Q: The target is a DUF5611 domain-containing protein: MVREYPIKRGHYKHIEGDKLRKIIEDFFGHVEERNGKYYTSFGSLAKIEIYLKDKRTLVVSTTPKETYSKEEALETLRRYNRFLDVVTGYTAKERAEKLKKSVLKSEK

The starting binder is a nanobody, numbered sequentially along its chain: QLQLVESGGGLVQAGGSMRLSCAASGSIINLEMGWHRQAPGKQRELVAAIGSRATMYDDSVKGRFTISRDNTKNTVYLQMNSLKVEDTAVYYCARVDMLGLRVYYWGQGTQVTVSS

This is the structural model for those sequences.
């Protein structure tokens, strides 16, 4: 699944250069970089691909494990949401409200 | 949002089997879908979720229930085996996200009653 996350105006300075890579490493562990994209995994997510489309847009592609537990998923989402809070400058609640509107609109 | 219509519920004896279907009004390819249930006097709870290939089950149904999908029919299934009286509930098809843990919207539900 691929998601585009808005980055709060003025927040790019906190993730520019090598800073984004370090944040990814802090939240998910080992990270590989290829062609401007970052690759990692954590918990119930077998693959996490991350890159900046521009200074205002974070793109994240996730692939779940083929099977996972509810408990593992809860921990994975907690870590994932905290990562997005740090990188985007928006809270999980703010992001969830925007995403719900988009989902309801596009799935007609 | 998609319309979700559950079917296949009814009365079944304990130890029996039942298959629920959820027909979606449009494509469910690349969408996460799930089944929840609400027993009398209880809150709605997650039973199972399915993405493109990934599945997740609540511990109470693991090994007895199987979630599956047919994207060409825009349909999600819940095969329920070894049914117990405790499985009695209204079962809801849901459009979910975030590893099955967030619900965007529900179907109208289908009653499953397991008799001893």
């Amino acid at each position: 699944m691929v998601r585009e996350y808005p980055i709060k105006r003025g927040h790019y300075k906190h993730i520019e250069g090598d800073k984004l890579r370090k944040i990814i490493e802090d939240f998910f562990g080992h990270v590989e970089e290829r062609n401007g994209k970052y690759y990692t995994s954590f918990g119930s997510l077998a693959k996490i691909e991350i890159y900046l489309k521009d200074k205002r847009t974070l793109v994240v592609s996730t692939t779940p494990k083929e099977t996972y537990s509810k408990e593992e998923a809860l921990e994975t989402l907690r870590r994932y949401n905290r990562f997005l809070d740090v990188v985007t400058g928006y809270t999980a609640k703010e992001r969830a409200e925007k995403l719900k509107k988009s989902v309801l609109k596009s799935e007609k | 949002q998609l319309q979700l219509v559950e079917s296949g519920g009814g009365l079944v004896q304990a130890g029996g089997s039942m298959r629920l279907s959820c027909a979606a009004s449009g494509s469910i390819i690349n969408l996460e879908m799930g089944w929840h249930r609400q027993a009398p006097g209880k809150q709605r709870e997650l039973v199972a979720a399915i993405g493109s290939r990934a599945t997740m089950y609540d511990d109470s149904v693991k090994g007895r229930f199987t979630i599956s999908r047919d994207n060409t029919k825009n349909t999600v299934y819940l095969q329920m085996n070894s049914l117990k009286v405790e499985d009695t509930a209204v079962y809801y098809c849901a459009r979910v996200d975030m590893l099955g843990l967030r619900v965007y919207y529900w179907g109208q539900g289908t009653q499953v009653t397991v008799s001893s």

A: All structures and effects here are computed predictions, with no binding measurements behind them.

Q: In the binder's CDR3 loop, Asp97 forms a salt bridge with target Arg3, and Leu101 lies against target Ala73, Leu74 and Leu77. How do D97W and L101F change affinity?

A: They are predicted to lower it sharply. No reliable binding arrangement emerges, perhaps because the charge pair is lost or the rings crowd the interface.

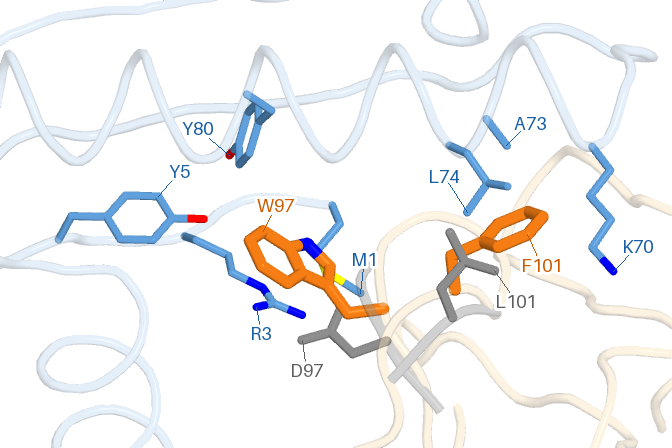
D97W and L101F near target Arg3, Ala73 and Leu74, with old side chains gray, new ones orange and target residues blue. Each close-up shows one of several predicted models, with close polar atoms joined by dashes; the text counts only contacts that most of the models share.

Q: Binder Arg102 grazes target Ala96 and Lys100, while Tyr105 meets target Leu104 and hydrogen-bonds to Glu107. Is R102E with Y105A stronger, weaker or unchanged?

A: Much weaker, by prediction. The binder shifts, Glu102 only brushes target Leu77, and Ala105 has no lasting contact. The tyrosine may have helped anchor CDR3.

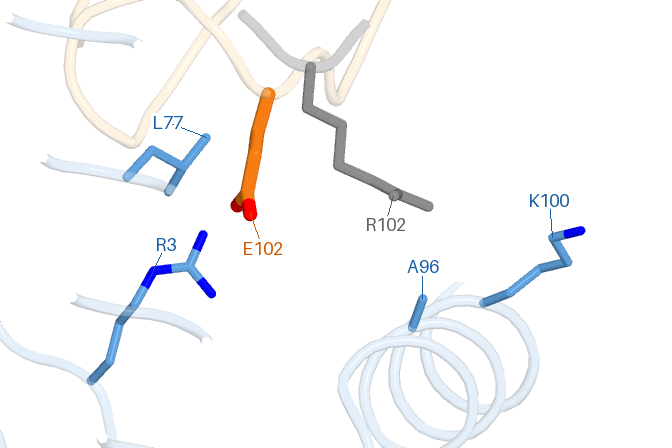
R102E with target Leu77, Ala96 and Lys100.

Q: Binder Met56, in CDR2, rests on target Tyr68, Ser69 and Lys70. Will binding be less tight after M56W plus D97H, which replaces target Arg3's partner?

A: Yes, far less tight in the prediction, with no dependable placement. Tryptophan may be too bulky, and histidine lacks aspartate's negative charge.

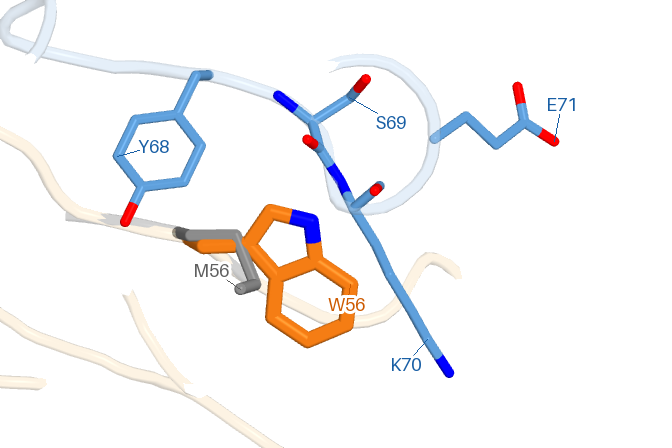
M56W overlaid on the earlier pose, beside target Tyr68, Ser69 and Lys70.

Q: Would D97H with Y105V, replacing partners of target Arg3 and Glu107, make a stronger or weaker candidate?

A: Far weaker, the prediction suggests. The binder sits differently, with His97 skimming target Gly29 and Val105 disengaged. The original pair plausibly helps set its orientation.

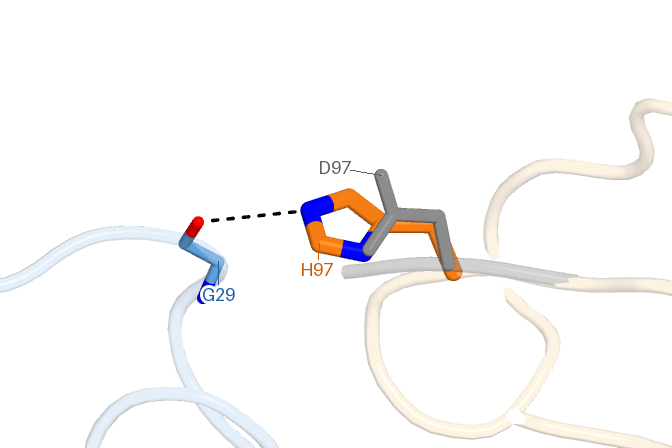
D97H near target Gly29, with the earlier binder overlaid on this candidate's pose.

Q: In CDR3, Met98 touches target Leu77 and Gly100 hardly reaches target Tyr68. Do M98I and G100L leave affinity unchanged?

A: No, predicted affinity increases, making this the best design so far. Binder Ile98 meets target Tyr68, and Leu100 meets target Tyr80. Burying more nonpolar surface against these rings may explain the gain.

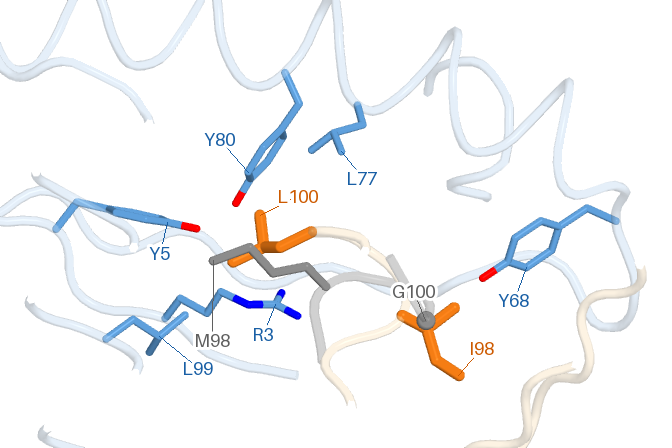
M98I and G100L near target Tyr68, Leu77 and Tyr80, with the earlier binder overlaid on this candidate's pose.

Q: In that design, binder Met56 also reaches target Ala73, and Asp58 forms a salt bridge with target Lys70. What do M56L and D58Q do to affinity?

A: Modelled affinity falls steeply. Neither replacement holds a contact, and binder Thr55 loses hydrogen bonds to target Tyr68 and Thr67. Shortening one side chain and neutralizing the other apparently loosens CDR2.

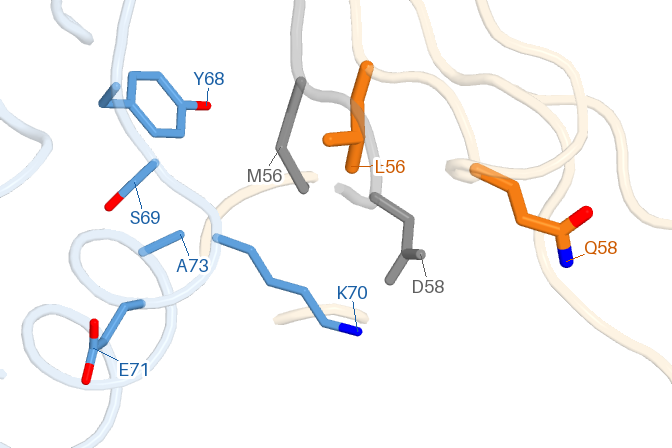
M56L and D58Q beside target Tyr68, Lys70 and Ala73.

Q: Binder Ala54 sits against target Pro64 and Glu66, with Met56 along target Tyr68. Where does A54G with M56Y belong: stronger, weaker or unchanged?

A: Much weaker, as computed, and without a convincing placement. Glycine may make CDR2 too flexible, or tyrosine may not fit methionine's space.

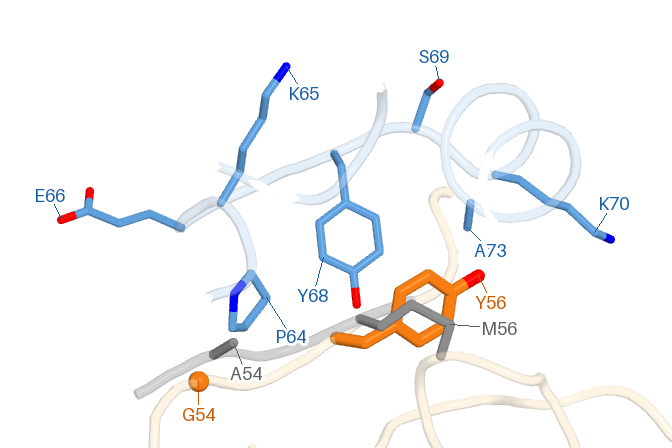
A54G and M56Y near target Pro64, Glu66 and Tyr68.

Q: Binder Asp58 pairs with target Lys70, and Leu101 contacts target Leu74 and Leu77. Will D58M and L101Y loosen binding?

A: Yes, looser binding is predicted. Binder Met58 disengages, while Tyr101 keeps target Leu77. The missing salt bridge is a plausible cause, though neither mutation is tested alone.

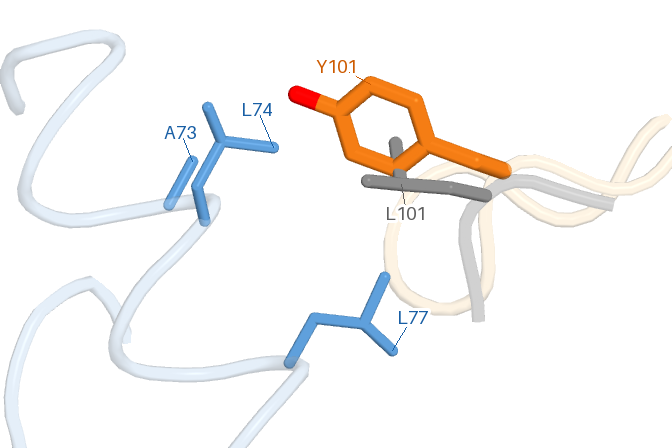
L101Y beside target Ala73, Leu74 and Leu77.

Q: Leu31, in CDR1, scarcely touches target Glu107, and binder Arg102 rests on target Ala96. Would L31Y with R102I be stronger or weaker?

A: Stronger in the prediction, and both are carried forward. Binder Tyr31 reaches target Glu107, Ile102 keeps target Ala96, and the binder's Val103 backbone hydrogen-bonds to target Lys100. Tyrosine's reach may help, as may removing a positive charge near that lysine.

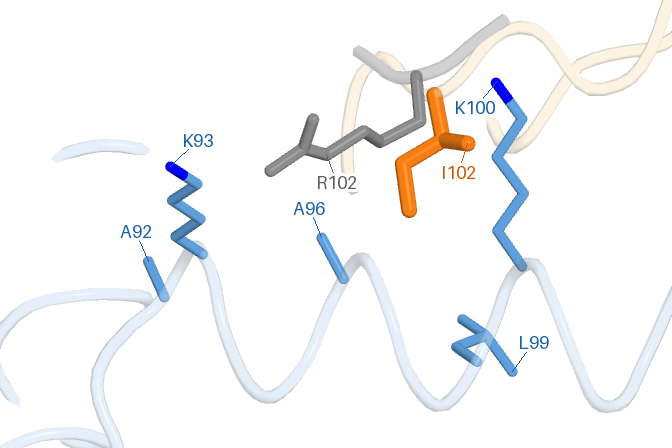
R102I beside target Ala96, Leu99 and Lys100.

Q: Binder Thr55 hydrogen-bonds to target Thr67, and Tyr104 lies on target Lys100 and Val103. Do T55Q and Y104Q leave affinity intact?

A: No, predicted affinity drops sharply. Binder Gln55 retains backbone bonds to target Glu66 and Tyr68 but loses Thr67, and Gln104 keeps only target Val103. Glutamine probably covers the helix less well than a ring.

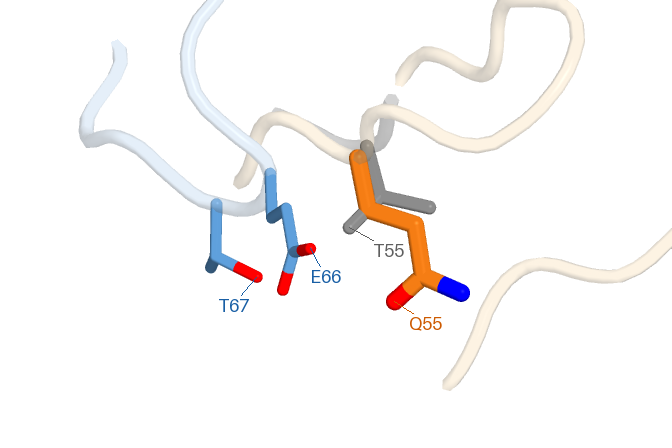
T55Q beside target Glu66 and Thr67.

Q: Binder Met56 contacts target Tyr68, Lys70 and Ala73, with Tyr104 still on target Lys100 and Val103. How do M56Y and Y104F affect affinity?

A: They are expected to lower it. Binder Phe104 keeps its neighbours and adds target Leu99, but Tyr56 merely grazes target Lys70, which suggests the trouble lies in CDR2.

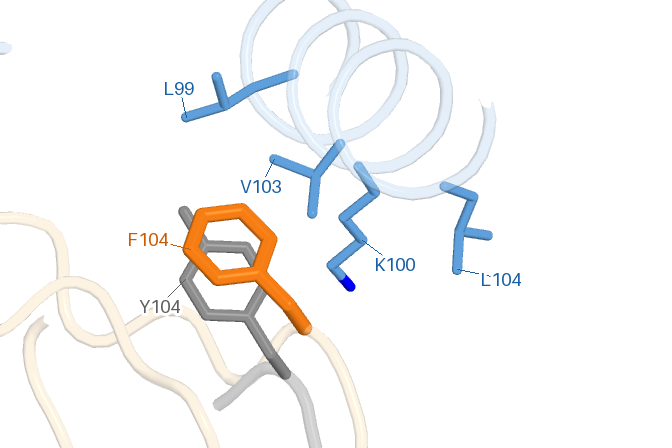
Y104F against target Leu99, Lys100 and Val103.

Q: Binder Tyr57 makes backbone hydrogen bonds with target Tyr68 and Lys70, and Leu100 touches target Tyr80. Is Y57L with L100M stronger, weaker or unchanged?

A: Stronger, as modelled, and it becomes the best design so far. Binder Leu57 preserves the backbone bonds, while Met100 settles among target Arg3, Tyr5, Arg95 and Leu99. A flexible, unbranched chain may reach where leucine cannot.

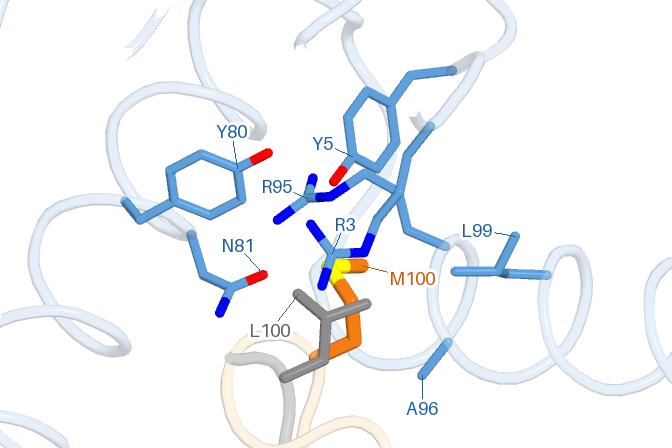
L100M among target Arg3, Tyr5, Tyr80, Arg95 and Leu99.

Q: Will the target be held less tightly after L57Y and M100P, at those same contacts?

A: Yes, according to the prediction. Binder Tyr57 keeps the backbone bonds, but Pro100 touches only target Arg3 and Leu99. Proline may be too short or rigid for that space.

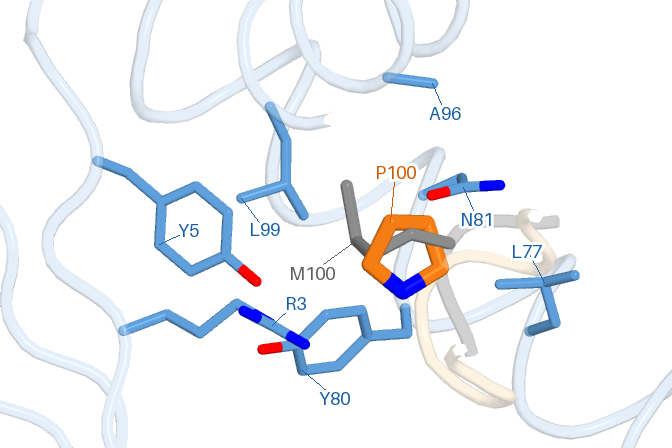
M100P near target Arg3, Tyr5 and Leu99.

Q: Arg53, in CDR2, brushes target Glu66, and binder Ile102 sits on target Ala96, Leu99 and Lys100. Would R53E with I102M be a stronger or weaker candidate?

A: Weaker, the prediction says. Both positions keep their partners, so their contacts don't explain it, although binder Leu99 loses its hold on target Thr76, Leu77 and Asn81.

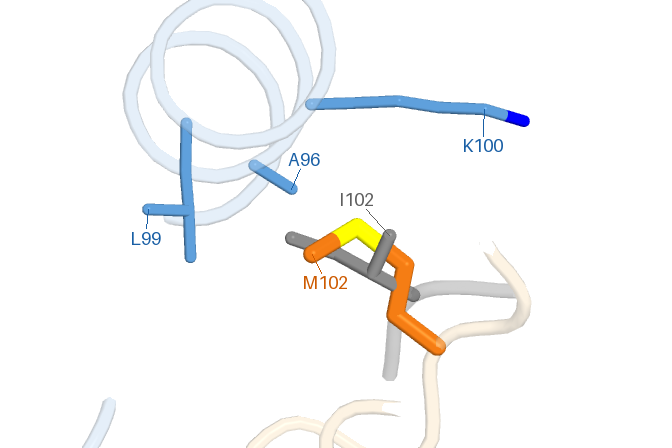
I102M against target Ala96, Leu99 and Lys100.

Q: Binder Tyr31 now hydrogen-bonds to target Glu107, and Met100 occupies the patch around target Tyr5. Does affinity survive Y31I and M100L?

A: No, computed affinity falls a long way. Binder Ile31 makes no stable contact, and Leu100 lies against target Arg3 and Tyr80. Both replacements probably lack the necessary reach.

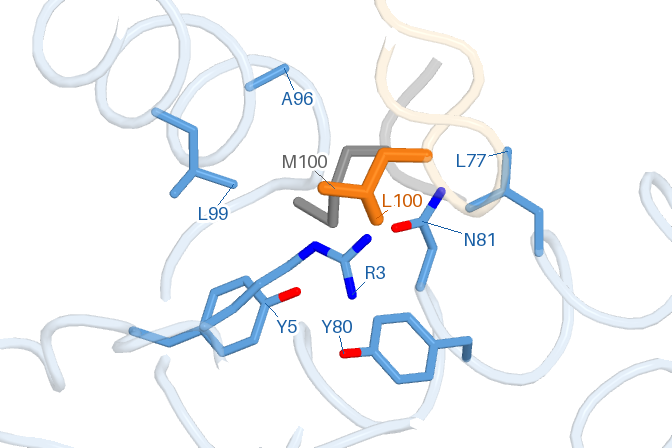
M100L near target Arg3, Tyr5 and Tyr80.

Q: Binder Ile98 lightly touches target Tyr68, Ala73 and Leu77, while Tyr104 covers target Lys100, Val103 and Leu104. How do I98L and Y104W change affinity?

A: They lower it in the prediction. Binder Leu98 stays marginal, Trp104 trades target Leu104 for Leu99, and Tyr31 loses target Glu107. The larger ring may nudge the binder out of position.

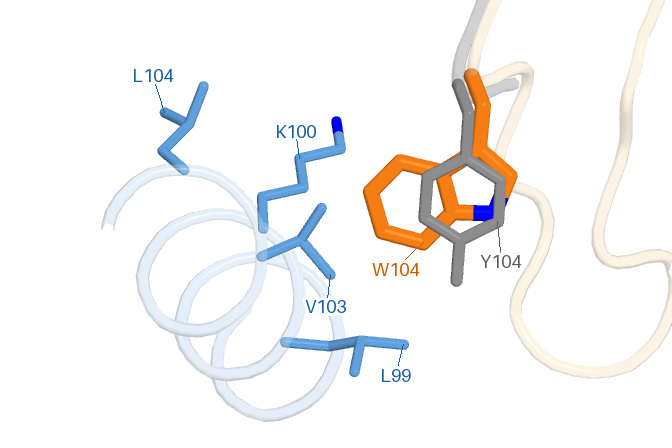
Y104W beside target Leu99, Lys100, Val103 and Leu104.

Q: Binder Leu57 pairs with the backbone of target Tyr68 and Lys70, and Leu101 touches target Leu77. How would you class L57W with L101D: stronger, weaker or unchanged?

A: About unchanged in predicted binding, so neither is kept. Both positions retain those contacts. Backbone bonding probably makes position 57 tolerant, and position 101 may be exposed enough to accept a charge.

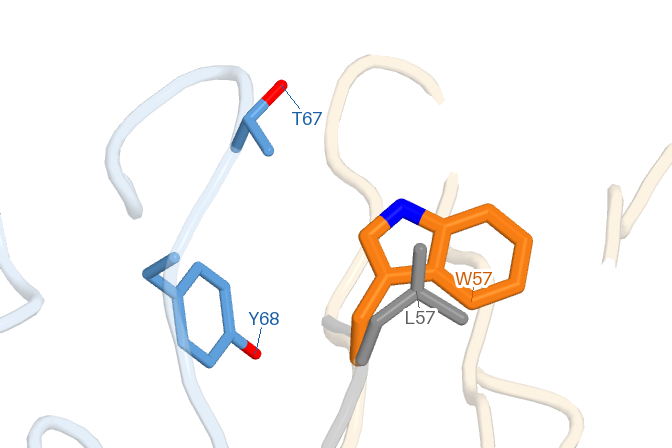
L57W beside target Thr67 and Tyr68.

Q: Binder Arg53 skims target Glu66, and Met100 contacts target Arg3, Tyr5, Arg95 and Leu99. Will R53K and M100Y loosen binding?

A: Yes, greatly, as modelled. Binder Lys53 remains peripheral, while Tyr100 gains a hydrogen bond to target Tyr5 but loses target Arg95. Binder Leu99 also leaves target Arg3, so the rigid ring may disturb the loop.

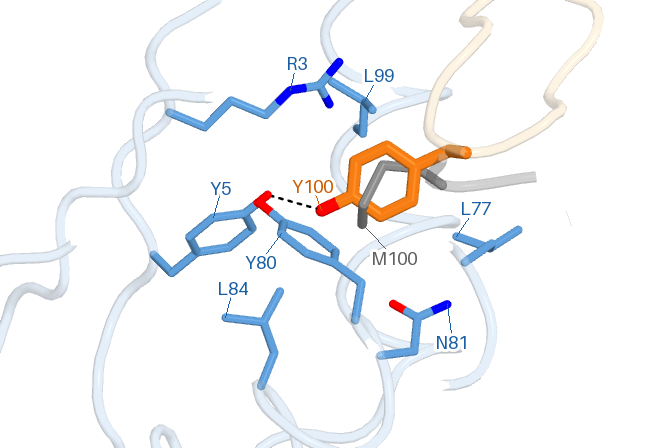
M100Y among target Arg3, Tyr5 and Leu99.

Q: Which design comes out best overall?

A: The one carrying L31Y, Y57L, M98I, G100M and R102I, predicted to bind far better than the start and with a confidently modelled interface: QLQLVESGGGLVQAGGSMRLSCAASGSIINYEMGWHRQAPGKQRELVAAIGSRATMLDDSVKGRFTISRDNTKNTVYLQMNSLKVEDTAVYYCARVDILMLIVYYWGQGTQVTVSS

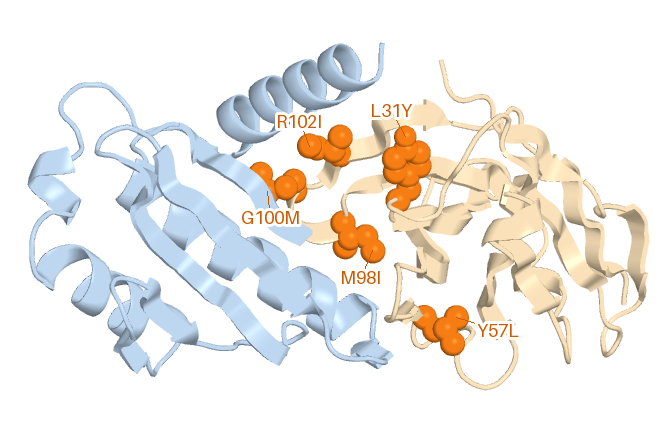
The whole complex, with the target pale blue, the binder pale orange and side chains that differ from the start as orange spheres.

Q: What does this target want from a binder?

A: The predictions favor a CDR2 that pairs its backbone with target Glu66, Tyr68 and Lys70 through positions 55 and 57, with flexible Met56 between them. They also favor complementary charges: binder Asp58 and Glu45 with target Lys70, binder Asp97 with target Arg3, and binder Arg95 with target Glu107, which binder Tyr31 also reaches.

In CDR3, they favor largely nonpolar side chains of the right shape. Binder Leu99 lies by target Leu77 and Tyr80, Met100 reaches toward target Tyr5, and Ile102, Tyr104 and Tyr105 line the target helix from Ala96 to Leu104.

Candidates fare worse when they remove the binder's acids at 58 or 97, replace its methionines at 56 or 100, or lose its rings at 104 or 105, whereas position 57 appears tolerant. The mutations come in pairs, so each single-position preference remains an inference.